The site on HutX, a bacterial heme utilization carrier protein, posed a mixed chemical problem. Aromatic and aliphatic side chains on its strands and an adjoining loop lay among lysines, arginines and glutamates. A minibinder had to cover the nonpolar surface while accommodating neighbors of both charges. No affinity was measured, and all structures and outcomes here were predictions.

Target sequence: MGLREEIANKLSENGSLTPVELAKEFGVKEYEILQNLPEEIAKAVDANRFDEIIQEVRDWGELLFVKTTPSFIIEFKTKVANGKHMKGYYNFDMKDSPMGGHLKADDIEKIIFVSKKFMGLLSHSIEFYRADGEVIFKLFLSRNEKREILPEQLEAFKKMKARF

Starting binder sequence: MTRTERIIRRYEPKVRWVIEPEYRDAVLAALDRIVEIVDEGGEAEELVRELKSSGSEITRKAGEIGEEVLRDALQ

The two are predicted to dock like this:
């Protein structure tokens, strides 16, 4: 029985398991779980789409940026900053966002559009992964005060996902 | 501000502290549901037990907070 089928069986037993929890269960990285989910839930695209994606999401307004490490979870609710490739990095302009910085764009192996339900609530994200399977960061669509995904962001997300 | 909103506002800091960012709204929605069940005259203890016994660690954390919420909602 392959990993994809094992994941499906585990989710049928407990549909609330997260990709991280499944990765721990099967002894694999989170991105490997995502690659074995249906495209309705997780659609991987080539890293050469990075420039297109990172520039277009700036038109969506504020997104939730999340970077998770074993010792530190960093989160910002922000418009993605404009940036430029220079000296091997995509350099986020600190004037556009409190999240200024330097991203080694060549380290991006996969970009994954994720739409997953947890405890009955659907979330949408664009997630960036290294070749070794470690997450670089995630961008989540925003919600209003009623915890509903912003409709304009959802439409933009679906349109972009369908293009690839 | 509704009774649900008033009660859950007191737990938002704990949820933010304990629950990873990407799951917080789902956890808060579950806590809202606990208060709503009590306000409708129902018994939310089964929902809390289901959360606390889940195979998902994050869902179990939600259940632990949900137990506190239930006690507040019953007052």
């Amino acid at each position: 029985m392959g990993l994809r089928e094992e994941i499906a069986n585990k989710l049928s037993e407990n549909g609330s398991l997260t990709p991280v929890e499944l990765a721990k269960e099967f002894g694999v990285k989170e991105y490997e779980i995502l690659q074995n989910l249906p495209e309705e839930i997780a659609k991987a695209v080539d890293a050469n789409r990075f420039d297109e994606i990172i520039q277009e999401v700036r038109d969506w307004g504020e997104l939730l940026f999340v970077k998770t490490t074993p010792s530190f979870i960093i989160e910002f609710k922000t418009k993605v900053a404009n940036g430029k490739h220079m000296k091997g990095y995509y350099n986020f302009d600190m004037k556009d966002s409190p999240m200024g910085g330097h991203l080694k764009a060549d380290d991006i192996e996969k970009i994954i559009f994720v739409s997953k339900k947890f405890m009955g609530l659907l979330s949408h994200s664009i997630e960036f992964y290294r070749a070794d399977g470690e997450v670089i960061f995630k961008l989540f669509l925003s919600r209003n005060e009623k915890r509903e995904i912003l409709p304009e962001q959802l439409e933009a997300f679906k349109k972009m996902k369908a293009r690839f | 501000m509704t009774r649900t909103e008033r009660i859950i506002r007191r737990y938002e800091p704990k949820v933010r502290w304990v629950i990873e960012p990407e799951y917080r709204d789902a956890v808060l929605a579950a806590l809202d549901r606990i208060v709503e069940i009590v306000d409708e005259g129902g018994e939310a203890e089964e929902l809390v037990r289901e959360l606390k016994s889940s195979g998902s660690e994050i869902t179990r954390k939600a259940g632990e907070i949900g137990e506190e919420v239930l006690r507040d909602a019953l007052q």

The 75-residue binder met the target mainly through helix 2, the start of helix 4 and the loop leading into helix 4. Each variant was made from, and compared with, the parent sequence, meaning the best design up to that point. All substitutions were in the binder. They came in pairs, so no outcome could be assigned to one alone.

## Variant 1: R16H and E22R

R16, in helix 1, had only grazed target E75. E22, in helix 2, had formed salt bridges with target K116 and K138 and rested against target F140. The prediction was that R16H with E22R might render the binder less potent than the parent sequence.

H16 made no lasting contact. R22 kept the F140 contact and paired with target E30 and E127, but brought its positive charge close to K138. That repulsion and the lost lysine pairings may have outweighed the new bridges.

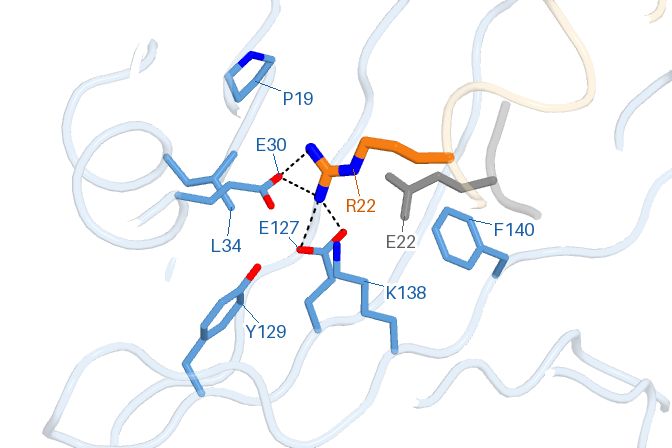
E22R near target E30, E127, K138 and F140, with the old side chain gray, the new one orange and target residues blue. Here and below, any dashes link polar atoms that lie close in one sampled model; the description keeps to bonds found in a majority of the models.

## Variant 2: L28E and E57H

L28, in helix 2, had lain against target R147, and the backbone of E57, in helix 4, had hydrogen-bonded to target E21. With L28E and E57H, the binder was expected to bind less avidly.

E28 formed a salt bridge with R147, while H57 kept the backbone bond and leaned on E21. These apparently favorable contacts did not explain the decline.

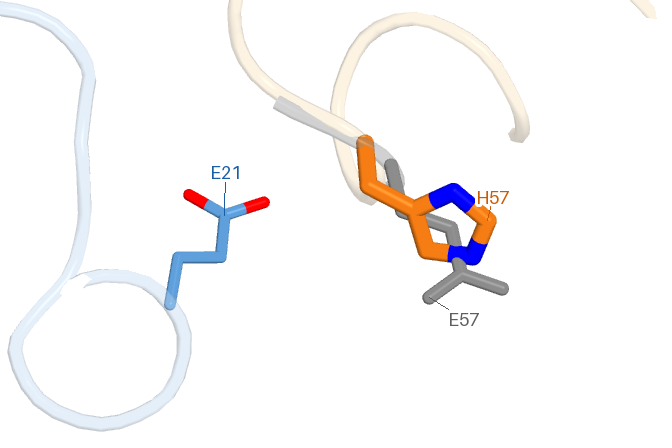
E57H beside target E21.

## Variant 3: E22D and L28I

E22D shortened the acid that had paired with target K116 and K138, and L28I moved the branch point of the side chain touching target R147. The predicted verdict: probably a worse binder.

Both kept their partners, but D22 also sat near target E30 and E127. Repulsion among these acids was a plausible cost, as was the lower helix propensity of both new residues.

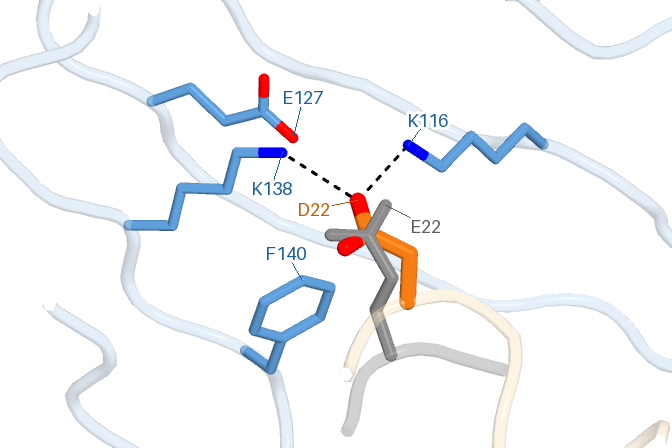
E22D among target K116, E127, K138 and F140.

## Variant 4: R16E and L28F

R16E reversed a charge at the fringe of target E75, and L28F replaced the leucine against target R147 with an aromatic residue. Modelling suggested that the pair might make the binder less potent.

E16 had no steady partner, F28 stayed against R147, and binder D25 gained a salt bridge to that arginine. The contacts left the loss unexplained.

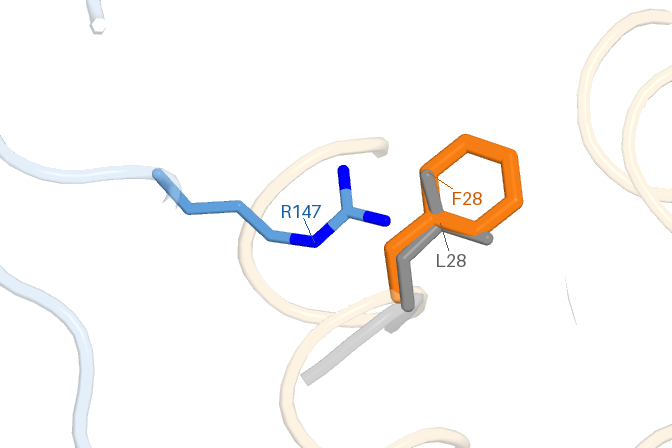
L28F next to target R147.

## Variant 5: I8V and R24Q

I8, in helix 1, had scarcely reached target R147, whereas R24, in helix 2, had formed a salt bridge with target E75. With I8V and R24Q, the binder was computed to hold the target less avidly.

V8 remained marginal, and the neutral Q24 only brushed E75. Loss of the charge pair seemed the likeliest cause, although the smaller valine could also have loosened the binder's own packing.

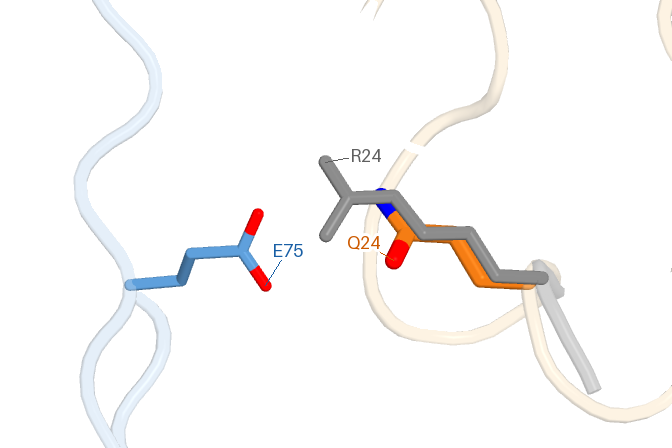
R24Q beside target E75.

## Variant 6: L28N and A62F

L28N put a polar amide where leucine had met target R147. A62F enlarged a helix 4 residue that had touched target M119. By prediction, this was probably a poorer binder.

Both contacts persisted, and binder L51 now reached M119 too, so no lost contact accounted for the result. Asparagine's poor fit to helices or crowding by the phenyl ring may have contributed.

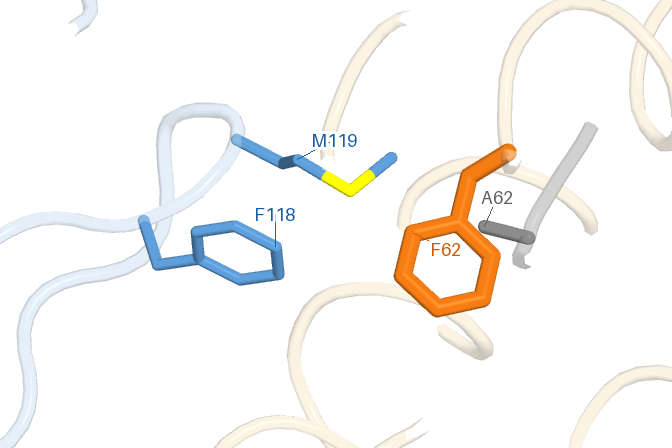
A62F with target F118 and M119.

## Variant 7: G55V and S56W

In the loop before helix 4, G55 had lightly touched target N14 and L17. S56 had sat against target S16 and hydrogen-bonded to target E21. G55V with S56W was predicted to leave the binder less potent than the parent sequence.

V55 made no stable contact. W56 lay against L17 and E21, but the serine's hydrogen bond vanished, along with the backbone bonds from binder E57 and I58 to E21. The bulkier loop probably disturbed the geometry that held this carboxylate.

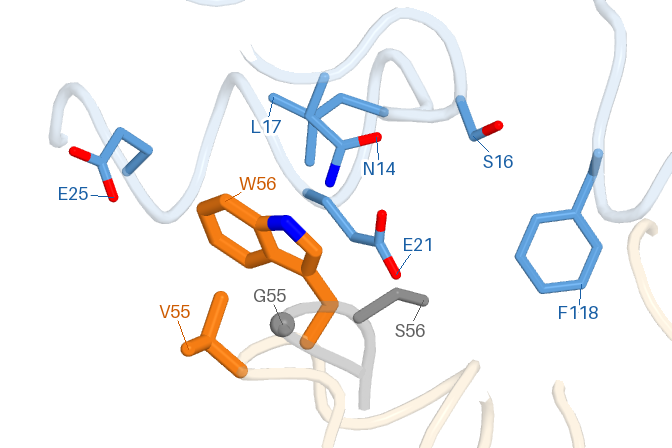
S56W and G55V near target N14, S16, L17 and E21.

## Variant 8: S54T and S56K

S54T altered a loop serine that had skimmed target N14, and S56K replaced the serine bonded to target E21. With these substitutions, the binder was expected to bind far less avidly.

The binder could not be placed reliably on the target, so no new contacts could be read. Although lysine complements glutamate in charge, its long chain may have been unable to stand in for a compact hydroxyl.

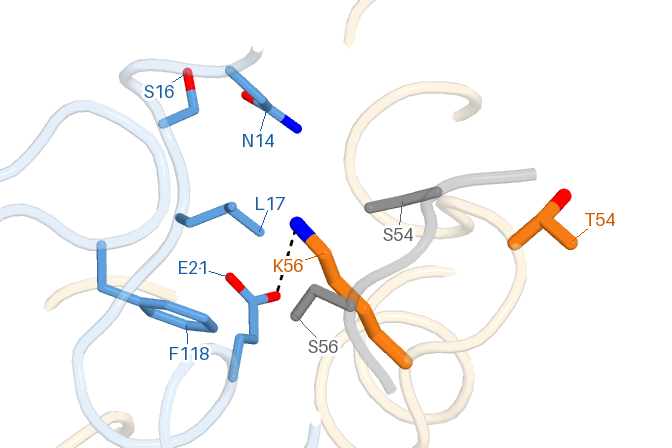
S56K and S54T with target N14, S16, L17 and E21.

## Variant 9: E57P and I58V

At the start of helix 4, E57 and I58 had both made backbone hydrogen bonds to target E21, and I58 had also touched target F118. The computed verdict on E57P with I58V: probably a weaker binder.

V58 retained both interactions and added a side-chain contact with E21. P57 touched E21 but no longer bonded to it. Proline has no backbone NH to donate, which offered a likely explanation.

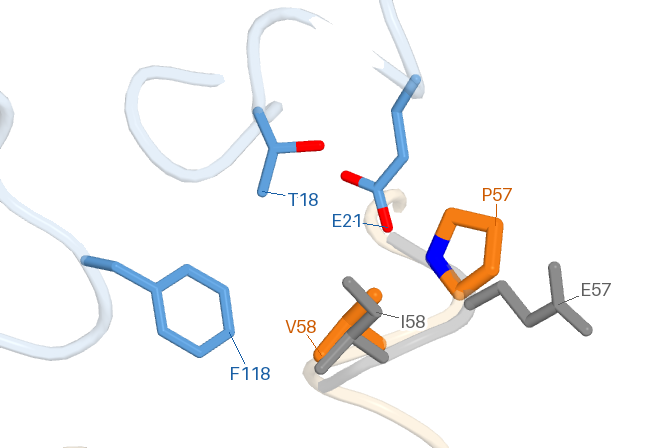
I58V and E57P near target T18, E21 and F118.

## Variant 10: E12L and D32V

E12, in helix 1, had no regular target partner, while D32, in helix 2, had formed a salt bridge with target R147. Calculations indicated that E12L with D32V might render the binder less potent.

L12 stayed out of the interface, and V32 hardly reached R147. Removing the arginine's acidic partner was the most evident candidate for the loss.

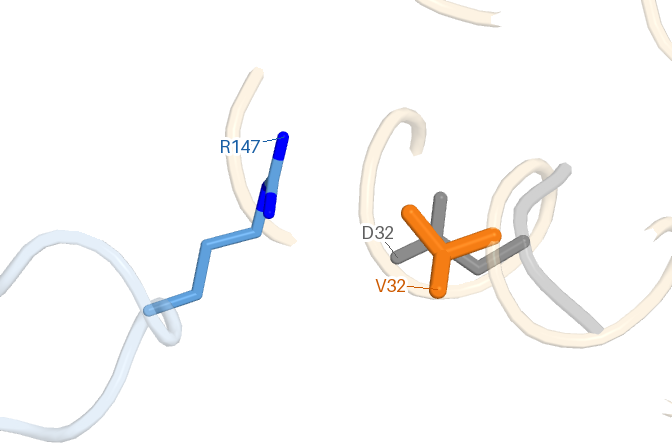
D32V beside target R147.

## Variant 11: E22L and L28T

E22L removed the acid that had bridged to target K116 and K138 beside target F140. L28T shrank the side chain resting on target R147. With both, the binder was predicted to bind much less avidly.

L22 settled against target K116, F118, L121 and S123, while T28 nearly lost R147. Binder P21 exchanged target I73 and E75 for L64, and binder D25 no longer nestled against target R143. Binder E20 paired with K138 but approached the like-charged target E30. These scattered changes suggested that helix 2 had shifted to a less favorable seat.

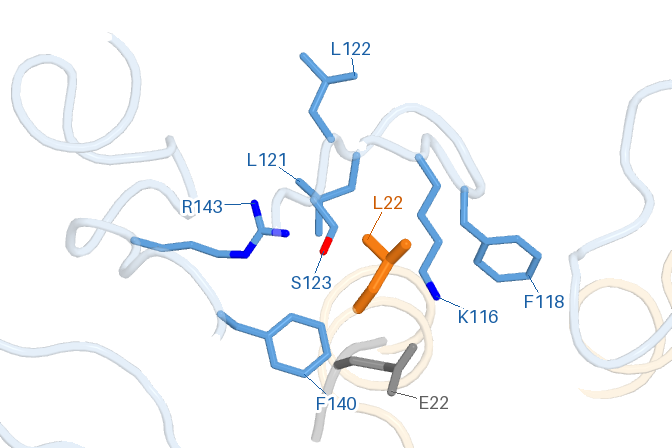
E22L among target K116, F118, L121, S123 and F140.

## Variant 12: D32E and I58T

D32E lengthened the acid paired with target R147. I58T introduced a hydroxyl where isoleucine had touched target F118 and bonded through its backbone to target E21. The predicted verdict: probably a better binder. This variant became the parent sequence.

E32 kept the salt bridge. T58 preserved both earlier interactions and added a side-chain hydrogen bond to E21. Binder D25 also gained a bridge to R147, and binder S54 a hydrogen bond to target N14. Threonine plausibly suited this border by offering a hydroxyl to the acid and a methyl to the ring, though the longer reach of E32 may also have helped.

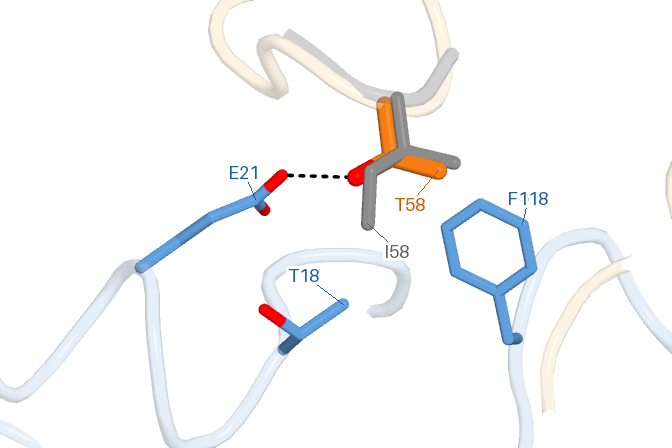
I58T with target T18, E21 and F118.

## Variant 13: E20P and T59V

E20, in the loop before helix 2, had only brushed target I73. T59, in helix 4, had made glancing contact with target S16, F118 and M119. Modelling suggested that E20P with T59V might render the binder more potent than the parent sequence, and both were carried forward.

V59 sat against F118 and M119, where exchanging a hydroxyl for a methyl probably improved the hydrophobic fit. P20 had no persistent target contact but may have stiffened its loop.

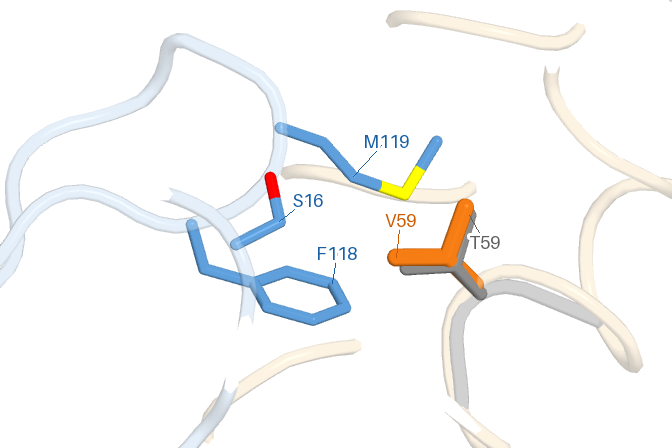
T59V near target S16, F118 and M119.

## Variant 14: A30T and G66A

A30, in helix 2, had just reached target M119, and G66, in helix 4, had made no steady contact. With A30T and G66A, the binder was expected to bind more avidly, and both entered the parent sequence.

T30 now rested against M119, perhaps filling space that alanine had left open. A66 remained outside the interface, but replacing glycine with alanine could have stabilized the helix.

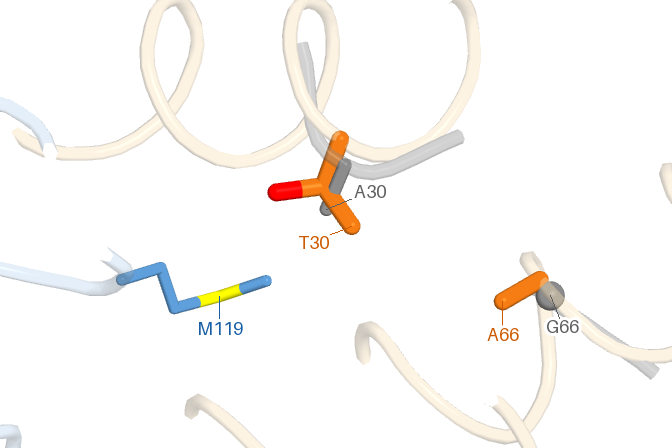
A30T and G66A, shown with target M119.

## Variant 15: D25Q and S56Y

In the parent sequence, D25 of helix 2 had formed salt bridges with target R143 and R147. S56 had touched target L17 and hydrogen-bonded to target E21. The computed verdict on D25Q with S56Y: probably a far worse binder.

Q25 touched R143 and hydrogen-bonded to R147, without the charge pairing. Y56 spread over target N14, E21 and L22 but made no hydrogen bond to E21, and binder S54 lost its bond to N14. Binder E22 regained bridges to target K116 and K138, which had lapsed in the parent sequence. These apparently could not offset the polar interactions lost at both sites.

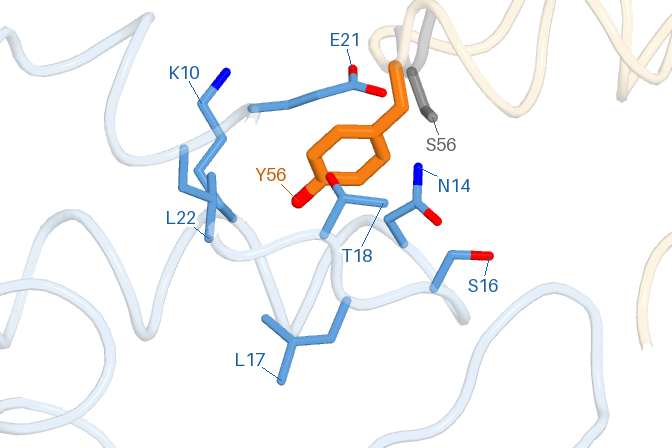
S56Y among target N14, L17, E21 and L22.

## Variant 16: Y23M and S54H

Y23, in helix 2, had lain against target T18 and F118, and loop residue S54 had hydrogen-bonded to target N14. The prediction was that Y23M with S54H might render the binder much less potent.

M23 kept both partners. H54 retained the bond and also touched target S16, while binder S56 lost contact with target L17. These modest changes did not readily explain so large a drop. A flexible methionine may have replaced the flat ring poorly, or histidine may have displaced the loop.

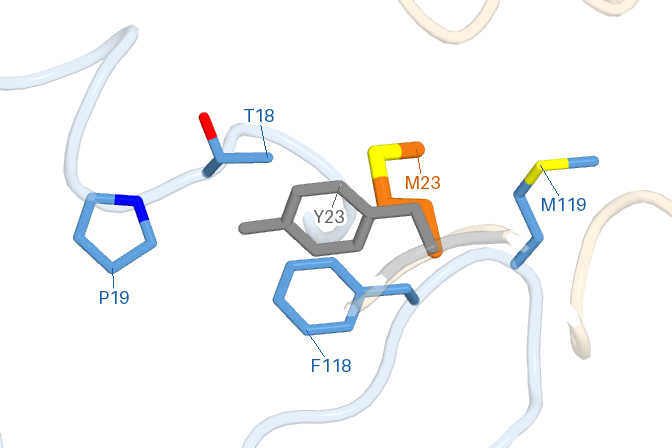
Y23M near target T18, P19, F118 and M119.

## The resulting design

Variant 14 was the best overall, carrying E20P, A30T, D32E, I58T, T59V and G66A. It was predicted to bind far better than the starting design, and its interface was modelled with confidence.

Final binder sequence: MTRTERIIRRYEPKVRWVIPPEYRDAVLATLERIVEIVDEGGEAEELVRELKSSGSETVRKAGEIAEEVLRDALQ

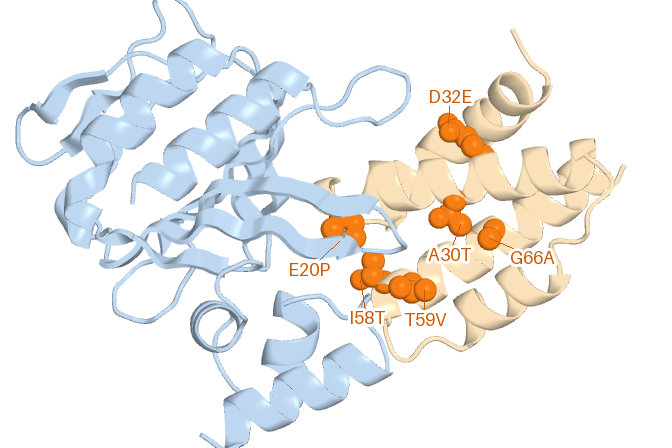
The whole final complex, with the target pale blue, the binder pale orange and side chains that differ from the start as orange spheres.

## What the predictions favored

Around target F118 and M119, the predictions favored close nonpolar contact. Binder Y23, A26, T58 and V59 covered F118, while binder V27, T30, L51, V59 and A62 surrounded M119. Binder P21, never varied, covered target V66 and I73. Away from the interface, proline at 20 and alanine at 66 accompanied gains, possibly by steadying the fold.

Along helix 2, they favored complementary charge: arginine at 24 for target E75, aspartate at 25 for target R143 and R147, and an acid at 32 for R147. Glutamate at 22, beside target F140, and leucine at 28 outlasted every replacement tried. Target E21 was best served by small hydroxyl side chains, binder S56 and T58, with backbone NH groups available at 57 and 58. Binder S54 supplied a bond to target N14.

With the caveat that every substitution had a companion, the predictions argued against neutralizing those charged positions, enlarging the loop residues at 54 to 56, placing proline at 57 or phenylalanine at 62, and removing the ring at 23. An added salt bridge or contact was no guarantee of better predicted binding.